# Nanobody substitutions at the interface with Csx3

The starting design was a 122-residue nanobody directed at the CRISPR-associated protein Csx3. Every structure and binding outcome described here came from computation, and nothing was measured.

Target sequence: MQNKIEIDLSNIFKTISCTNAKLSDLDQYIDMVLEQAGEGNEITLTGAAPIWLYLKIAHALHGKAKRLLYSAPGQGISDFEVFNHDPN

Starting nanobody: QVQLQESGGGLVQAGGSLRLSCAVSGSTLSNYYPGWYRQAPGKQREFVASITRRGRTHYRDSVKGRFTISRDNAKNTVYLQMNSLKPEDTAVYYCNALFTGRTVTTTTETYWGQGTQVTVSS

Predicted structure:
């Protein structure tokens, strides 16, 4: 069964440190996201987070998520698809 | 309602050991990514340990090799075995659980316990 899951990256790193995201914690951020994302689901990434975190998380999801979207409400852009392994 | 209840804290001399437990009620632990955090007076809460569904662990550097996190899904309980305790480990210890179940949500679901005091005397 495919689920639609929204993951706010600011919540991910702030749970660990209450402050800014740290590259030294990257493996833990990835595990937190992958635990939520599962496999074969549609994942939407959102939240105020560094570009490097978005890049690393999107890379980690490529082999796990069926479809990945980015959402930036309040930034004047529509949600968009990062990848879709089943575009039909 | 999902609730987390910590237990097992107390007063212990330096070099001693304690085992903390975090009992999950209102849901099943298998749907969560649990962790332990601690907060000493006047300091920010800090990460201690976490464990994935498949058993991969993360530890704060200062506790690595001394503390061991584990989970028992059948007992709906997360544990933190704390060995070689030092006075700087004195803090209130909190259990945390991030929901990892199969639901559609607009926000991340995270639950915290009320905490258990650990005091390590020199």
């Amino acid at each position: 069964m495919q689920n639609k899951i929204e993951i706010d990256l600011s919540n991910i790193f702030k749970t660990i440190s209450c402050t800014n995201a740290k590259l030294s914690d990257l493996d833990q951020y990835i595990d937190m996201v992958l635990e939520q994302a599962g496999e074969g689901n549609e994942i939407t990434l959102t939240g105020a987070a560094p570009i490097w975190l978005y890049l690393k998380i999107a890379h980690a999801l490529h082999g796990k998520a069926k479809r990945l979207l980015y959402s930036a409400p309040g930034q004047g852009i529509s949600d968009f698809e990062v990848f879709n392994h089943d575009p039909n | 309602q999902v609730q987390l209840q910590e237990s097992g804290g107390g007063l212990v001399q330096a070099g001693g050991s304690l085992r903390l437990s975090c009992a999950v009620s209102g849901s099943t632990l298998s749907n969560y990514y649990p962790g332990w955090y601690r907060q000493a007076p006047g300091k920010q809460r800090e990460f201690v340990a976490s464990i994935t569904r498949r058993g991969r662990t993360h530890y704060r550097d200062s506790v690595k090799g001394r503390f061991t996190i584990s989970r028992d899904n059948a007992k709906n309980t997360v544990y933190l075995q704390m060995n070689s305790l030092k006075p700087e480990d004195t803090a209130v210890y909190y259990c945390n659980a991030l929901f990892t179940g199969r639901t559609v949500t607009t926000t991340t679901e995270t639950y915290w316990g009320q905490g258990t005091q650990v005091t390590v005397s020199s």

Residues are numbered sequentially along each chain, not by an antibody scheme. The nanobody lay across two target helices. Its Tyr33, in CDR1, rested on Met32 and Glu35 of one helix, while Arg56 and His58, in CDR2, bonded to Asp31 of the same helix. Framework Tyr37 covered Thr15 and Ile16 of the other. CDR3 stretched from the target's Met32 and Gln36 to Lys4, in a strand near the N terminus.

Each trial placed substitutions in the incumbent, the best nanobody up to that point, and was compared with it.

## CDR2 and the middle of CDR3

Once trial 1 had changed Arg56 to Leu, His58 to Phe and Thr100 to Ser, predicted affinity was far lower, and the starting design was kept. The variant could not be placed reliably on the target. Leucine and phenylalanine cannot supply the salt bridge and hydrogen bond that had held target Asp31, a plausible cause, although the smaller residue at 100 may have contributed.

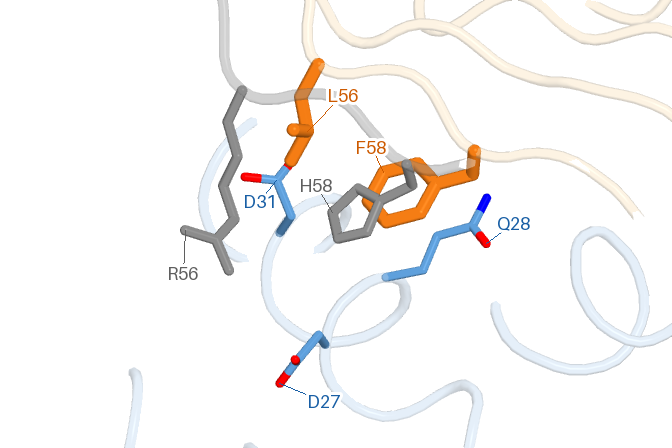
His58 to Phe and Arg56 to Leu beside target Asp27, Gln28 and Asp31, with old side chains gray, new ones orange and target residues blue. These views use one predicted model apiece and draw its polar contacts as dashes; a bond that most other predictions lack is treated as absent in the text.

In trial 2, Arg54 to Lys with Arg102 to Gln was predicted to be favorable for binding, and both were carried forward. The arginines had only grazed the target. Lys54 found no stable partner, whereas Gln102, in CDR3, hydrogen-bonded to target Asn41. A neutral amide may suit this polar loop, though its effect was not isolated.

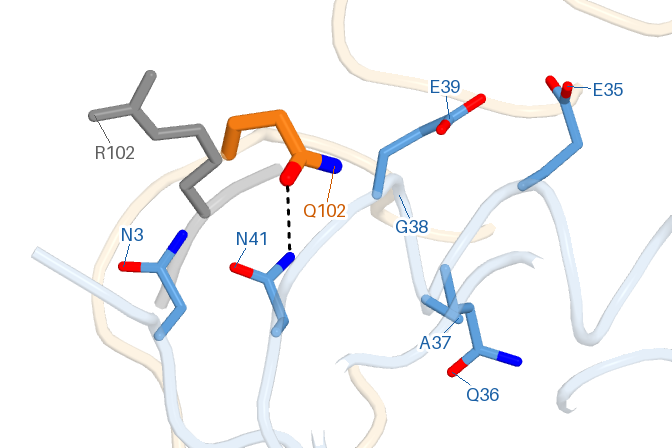
Arg102 to Gln near target Asn3, Glu39 and Asn41.

## The helical face and the adjoining strand

Trial 3 combined Tyr33 to Trp, His58 to Tyr, Val104 to Asn and Thr108 to Asn. Relative to the incumbent, the set seemed in the model to favor complex formation, and it was adopted. The broader ring of Trp33 kept target Met32 and Glu35 and extended over Gln28 and Asp31. Tyr58 preserved the hydrogen bond to target Asp31 and added one to the Asp27 backbone.

In CDR3, Asn104 bonded to the backbone of target Lys4. Asn108 gave up threonine's bond to the target Glu6 backbone, but bonded to Asp8 and Asn11 and lay against Ile7 and Ile12. No single substitution could be credited.

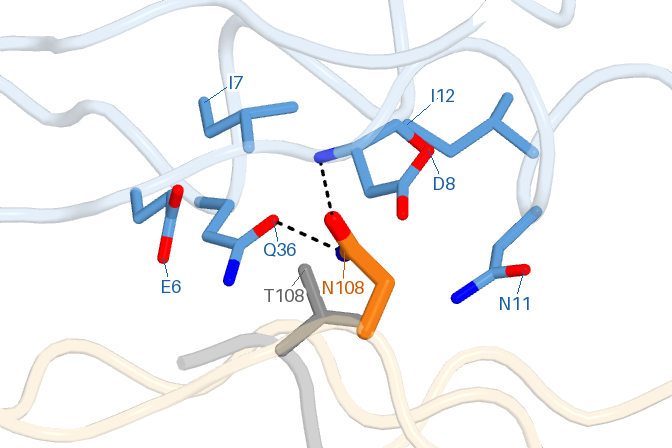
Thr108 to Asn among target Glu6, Ile7, Asp8, Asn11, Ile12 and Gln36.

Predicted binding by the trial 4 variant, carrying Thr52 to Ser and Leu98 to Ile, surpassed that of the incumbent, which it replaced. Position 52, in CDR2, stayed marginal to the interface. Ile98, in CDR3, remained on target Met32 but traded Ile12 for Thr15. The backbone of binder Phe99 gained a bond to target Gln36, while Tyr58 lost Asp27. These exchanges did not clearly explain the gain.

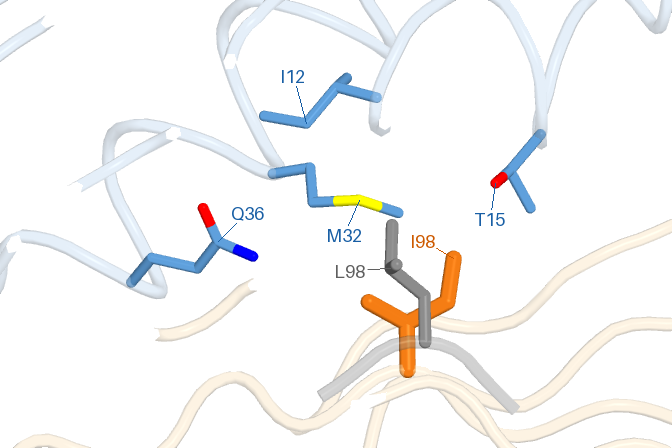
Leu98 to Ile near target Ile12, Thr15, Met32 and Gln36.

Trial 5 evaluated Pro34 to Val, Ile98 to Met and Thr105 to Trp, which together helped computed binding and were retained. Like the proline, Val34 made no lasting target contact. Met98 reached target Asn11, Ile12 and Met32, suggesting that a flexible, unbranched chain fitted well between the helices. Thr105 had only brushed the target strand, whereas Trp105 lay against Lys4 and paired with it backbone to backbone. Binder Arg53 also gained a salt bridge to target Glu35.

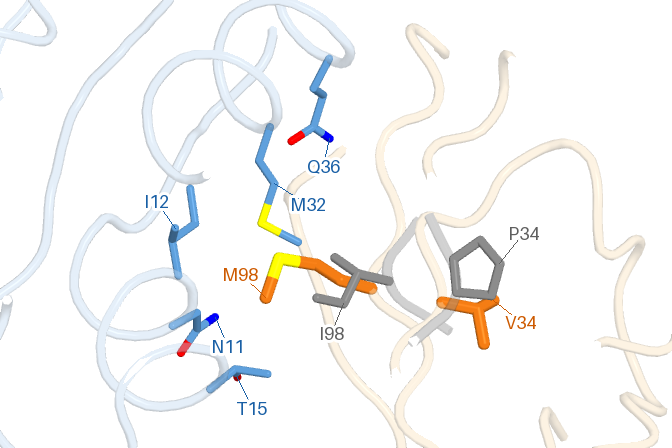
Ile98 to Met and Pro34 to Val, shown with target Asn11, Ile12, Thr15 and Met32.

With Trp33 to Tyr and Asn104 to Leu in the sequence in trial 6, predicted affinity was much lower, and neither was kept. Of the target residues under the tryptophan, the smaller tyrosine covered only Met32, losing Gln28, Asp31 and Glu35. Leu104 made a main-chain bond to target Asn3 but had no amide to bond to the Lys4 backbone. Either loss could have mattered.

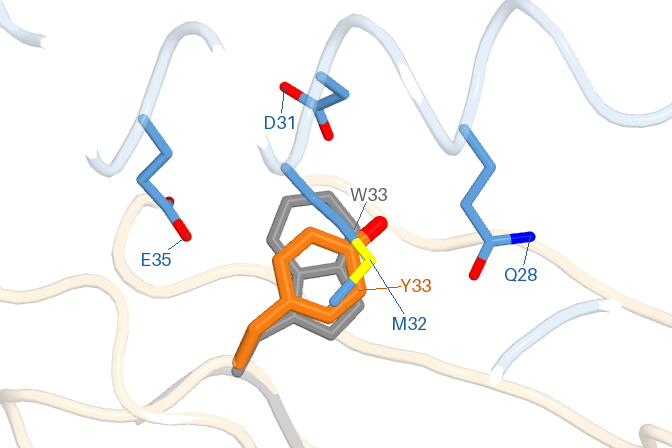
Trp33 to Tyr over target Gln28, Asp31, Met32 and Glu35.

The combination in trial 7, Arg56 to Lys, Met98 to Leu and Asn108 to Thr, was computed to be unfavorable for binding and was dropped. Lys56 maintained the salt bridge to target Asp31. Leu98, however, kept target Met32 without reaching Asn11 or Ile12, and Thr108 still bonded to Asp8 but no longer lay against Ile7. Thinner packing, along with the loss of binder Arg53's salt bridge, may account for the decline.

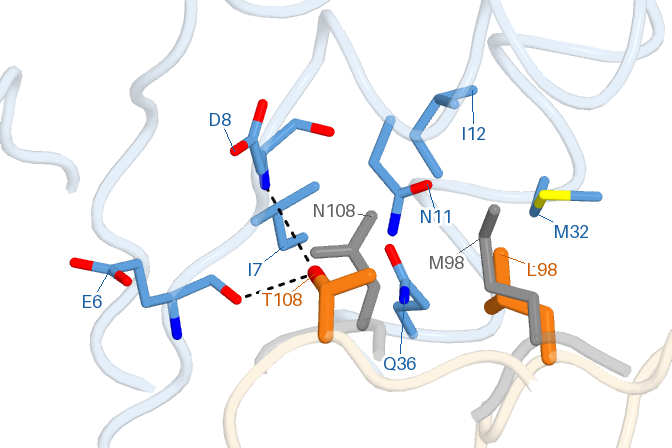
Asn108 to Thr and Met98 to Leu near target Ile7, Asp8, Asn11, Ile12 and Met32.

Relative to the incumbent, Arg56 to Lys with Tyr58 to Leu, in trial 8, seemed strongly to disfavor the modelled complex, and the pair was rejected. Lysine again held the salt bridge. Leu58 touched target Gln28 but lost both the packing and the hydrogen bond on Asp31. Binder Trp33 shifted away from Gln28, Asp31 and Glu35 toward Thr15, suggesting that Tyr58 had helped to seat the nanobody on this helix.

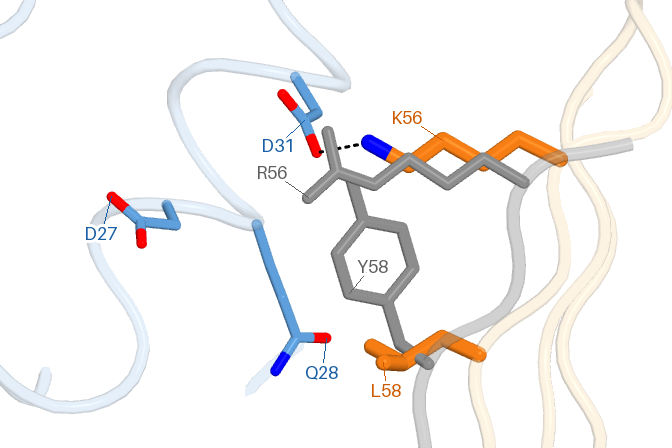
Tyr58 to Leu and Arg56 to Lys beside target Asp27, Gln28 and Asp31.

## The acidic patch and the CDR3 loop

In trial 9, predicted binding by the Ser52 to Asp, Trp105 to Phe and Thr107 to Leu variant trailed that of the incumbent, which stayed. Asp52 brought a negative charge close to target Glu35, probably a repulsive pairing, and the salt bridge from binder Arg53 disappeared. Phe105 kept the backbone pairing with target Lys4 but not the packing. Leu107 still touched target Glu6, yet lost threonine's bonds to the Glu6 backbone and Gln36.

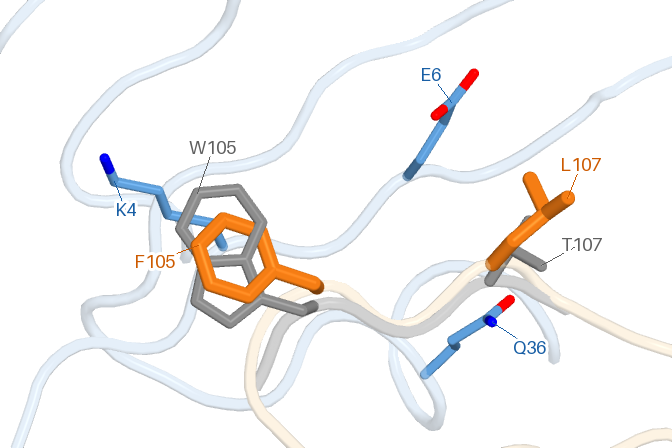
Thr107 to Leu and Trp105 to Phe near target Lys4, Glu6 and Gln36.

Trial 10 evaluated Trp33 to Arg, Gln102 to Phe and Thr103 to Asp, which badly hurt computed binding and were discarded. Arg33 formed salt bridges with target Asp31 and Glu35 but, among the residues the tryptophan had covered, packed only on Met32. Phe102 rested on target Gly38, giving up glutamine's bonds to Asn3 and the Glu35 backbone. Position 103 remained peripheral. Complementary charge apparently did not offset the lost packing and hydrogen bonds.

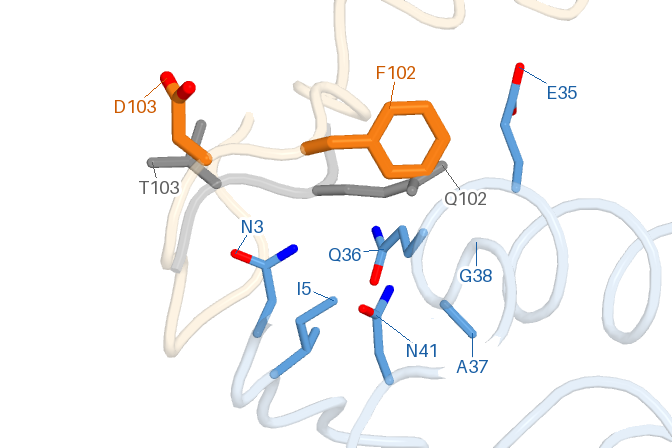
Gln102 to Phe and Thr103 to Asp near target Asn3, Ile5, Glu35, Gln36 and Gly38.

Once trial 11 had introduced Trp33 to Tyr, Ser52 to His, Gly101 to Arg and Asn108 to Arg, expected affinity was far lower, and the incumbent stood. No dependable binding arrangement emerged. Gly101 had bonded through its backbone to target Gln36, and Asn108 had lain against the target strand. Arginines might crowd both sites, but the cause could not be assigned.

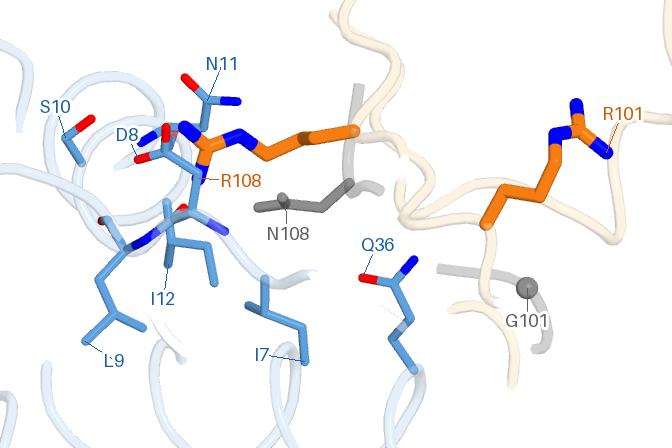
Asn108 to Arg and Gly101 to Arg, laid onto the incumbent's pose, near target Ile7, Asp8, Asn11 and Gln36.

Thr100 to Glu with Asn108 to Glu, in trial 12, was predicted to be very unfavorable for binding and was not retained. The variant's position on the target was again uncertain. Thr100 had hydrogen-bonded to target Glu35 and Asn108 to the Asp8 backbone, so both new carboxylates would have faced acidic residues, making repulsion a likely explanation.

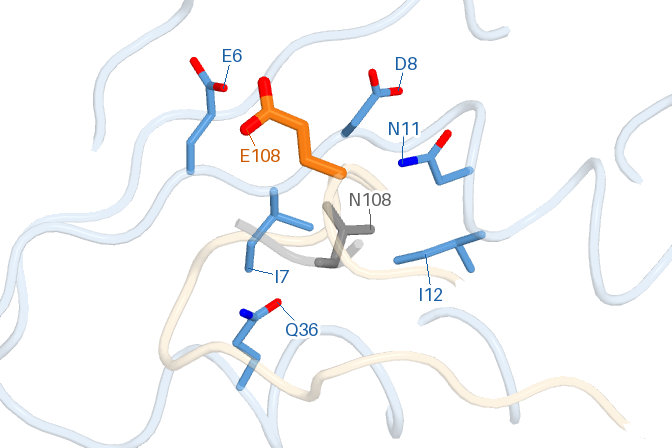
Asn108 to Glu, laid onto the incumbent's pose, near target Glu6, Ile7, Asp8 and Asn11.

## Contacts around target Asp31, Asp8 and Gln36

Trial 13 paired Tyr58 to Arg with Asn108 to Gln. Relative to the incumbent, they appeared in the prediction to disfavor complex formation sharply, and both were dropped. Despite its charge, Arg58 formed no salt bridge to target Asp31 and touched only Gln28. Binder Trp33 slid toward target Thr15, as it had with Leu58. Gln108, a methylene longer than asparagine, bonded to target Asn11 and Gln36 but missed the Asp8 backbone.

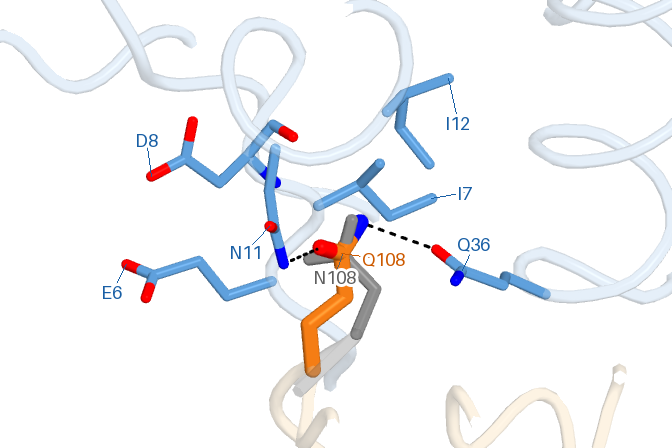
Asn108 to Gln among target Ile7, Asp8, Asn11 and Gln36.

Computed binding by the trial 14 variant, with Tyr58 to Asp and Asn108 to Ser, fell far behind that of the incumbent, which was kept. No reliable complex was obtained. Aspartate would replace a hydrogen-bonding ring with a like charge beside target Asp31, and serine may have been too short to reproduce asparagine's contacts with Ile7 and Asp8.

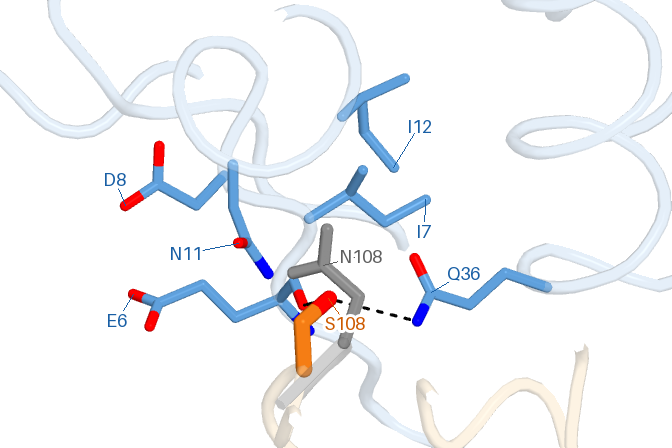
Asn108 to Ser near target Ile7, Asp8, Asn11 and Ile12.

Trial 15 evaluated Met98 to Tyr and Thr100 to Tyr, which greatly hurt predicted binding and were not adopted. Tyr100 reproduced threonine's contacts with target Glu35 and Gln36. Tyr98 kept target Met32 but moved from Asn11 and Ile12 to Thr15, and binder Arg53 lost contacts with Glu35. Ile98 had made similar contacts in an improved design, so these changes alone did not explain the size of the drop; the bulk of the rings may have mattered.

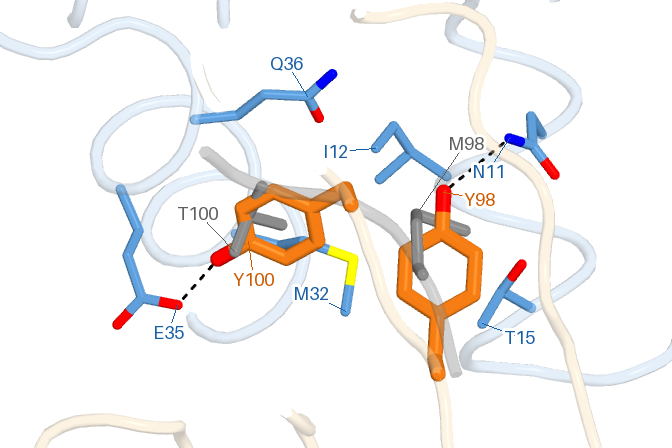
Met98 to Tyr and Thr100 to Tyr near target Asn11, Ile12, Thr15, Met32, Glu35 and Gln36.

With Phe99 to Ile and Asn108 to Gly in place in trial 16, predicted affinity was lower, and the incumbent remained. Position 99 only skimmed target Gln36 with either side chain. Gly108 lost the packing on target Ile7 and Asp8 and the bonds to Asp8 and Asn11, making the missing side chain the likelier cause.

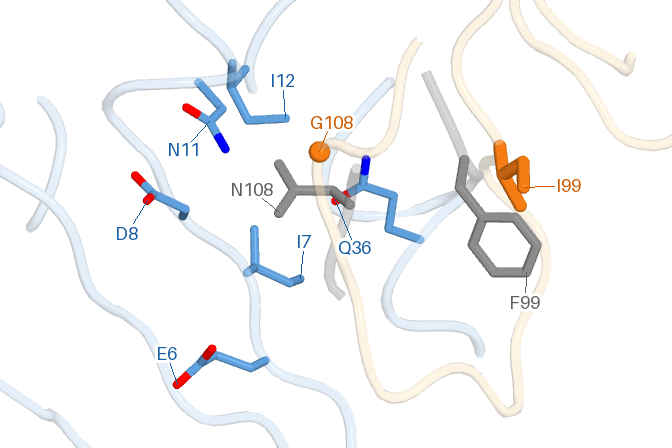
Asn108 to Gly and Phe99 to Ile near target Ile7, Asp8, Asn11 and Gln36.

## The complex and the target's preferences

The best design overall came from trial 5 and accumulated the substitutions of trials 2 to 5. Its interface was modelled with confidence, and its predicted binding was far better than that of the starting design.

Final nanobody: QVQLQESGGGLVQAGGSLRLSCAVSGSTLSNYWVGWYRQAPGKQREFVASISRKGRTYYRDSVKGRFTISRDNAKNTVYLQMNSLKPEDTAVYYCNAMFTGQTNWTTNETYWGQGTQVTVSS

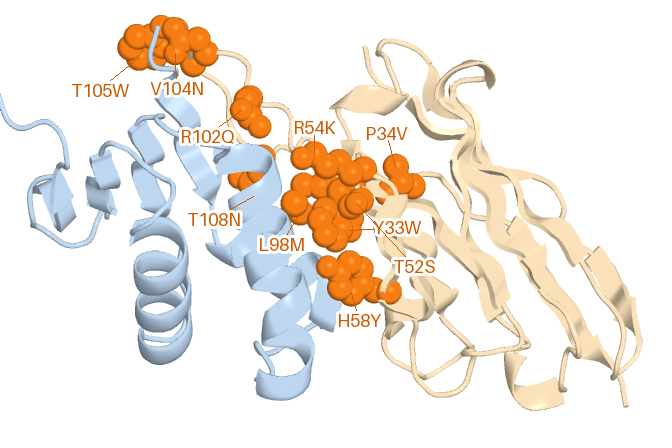
The whole final complex, with the target pale blue, the nanobody pale orange and side chains that differ from the start as orange spheres.

Because substitutions always came in groups, the preferences at single positions are inferences. On the target helix spanning Gln28 to Gln36, the predictions favored a broad tryptophan at binder position 33 and a tyrosine at 58 that both covered and hydrogen-bonded to Asp31. Arginines at 53 and 56 complemented target Glu35 and Asp31. Between the helices, the predictions favored a flexible methionine at 98, reaching target Ile12 and Met32.

Along the target's N-terminal strand, they favored backbone pairing by CDR3, supported by tryptophan at 105 and neutral polar side chains: Gln102, Asn104, Thr107 and Asn108. Every variant that replaced Asn108 fared worse, whether the new residue was longer or shorter.

The predictions argued against acidic residues near target Asp8, Asp31 or Glu35, and against nonpolar replacements for hydrogen-bonding side chains. They also disfavored trading the rings at 33 and 58 for arginine, even on this acidic surface.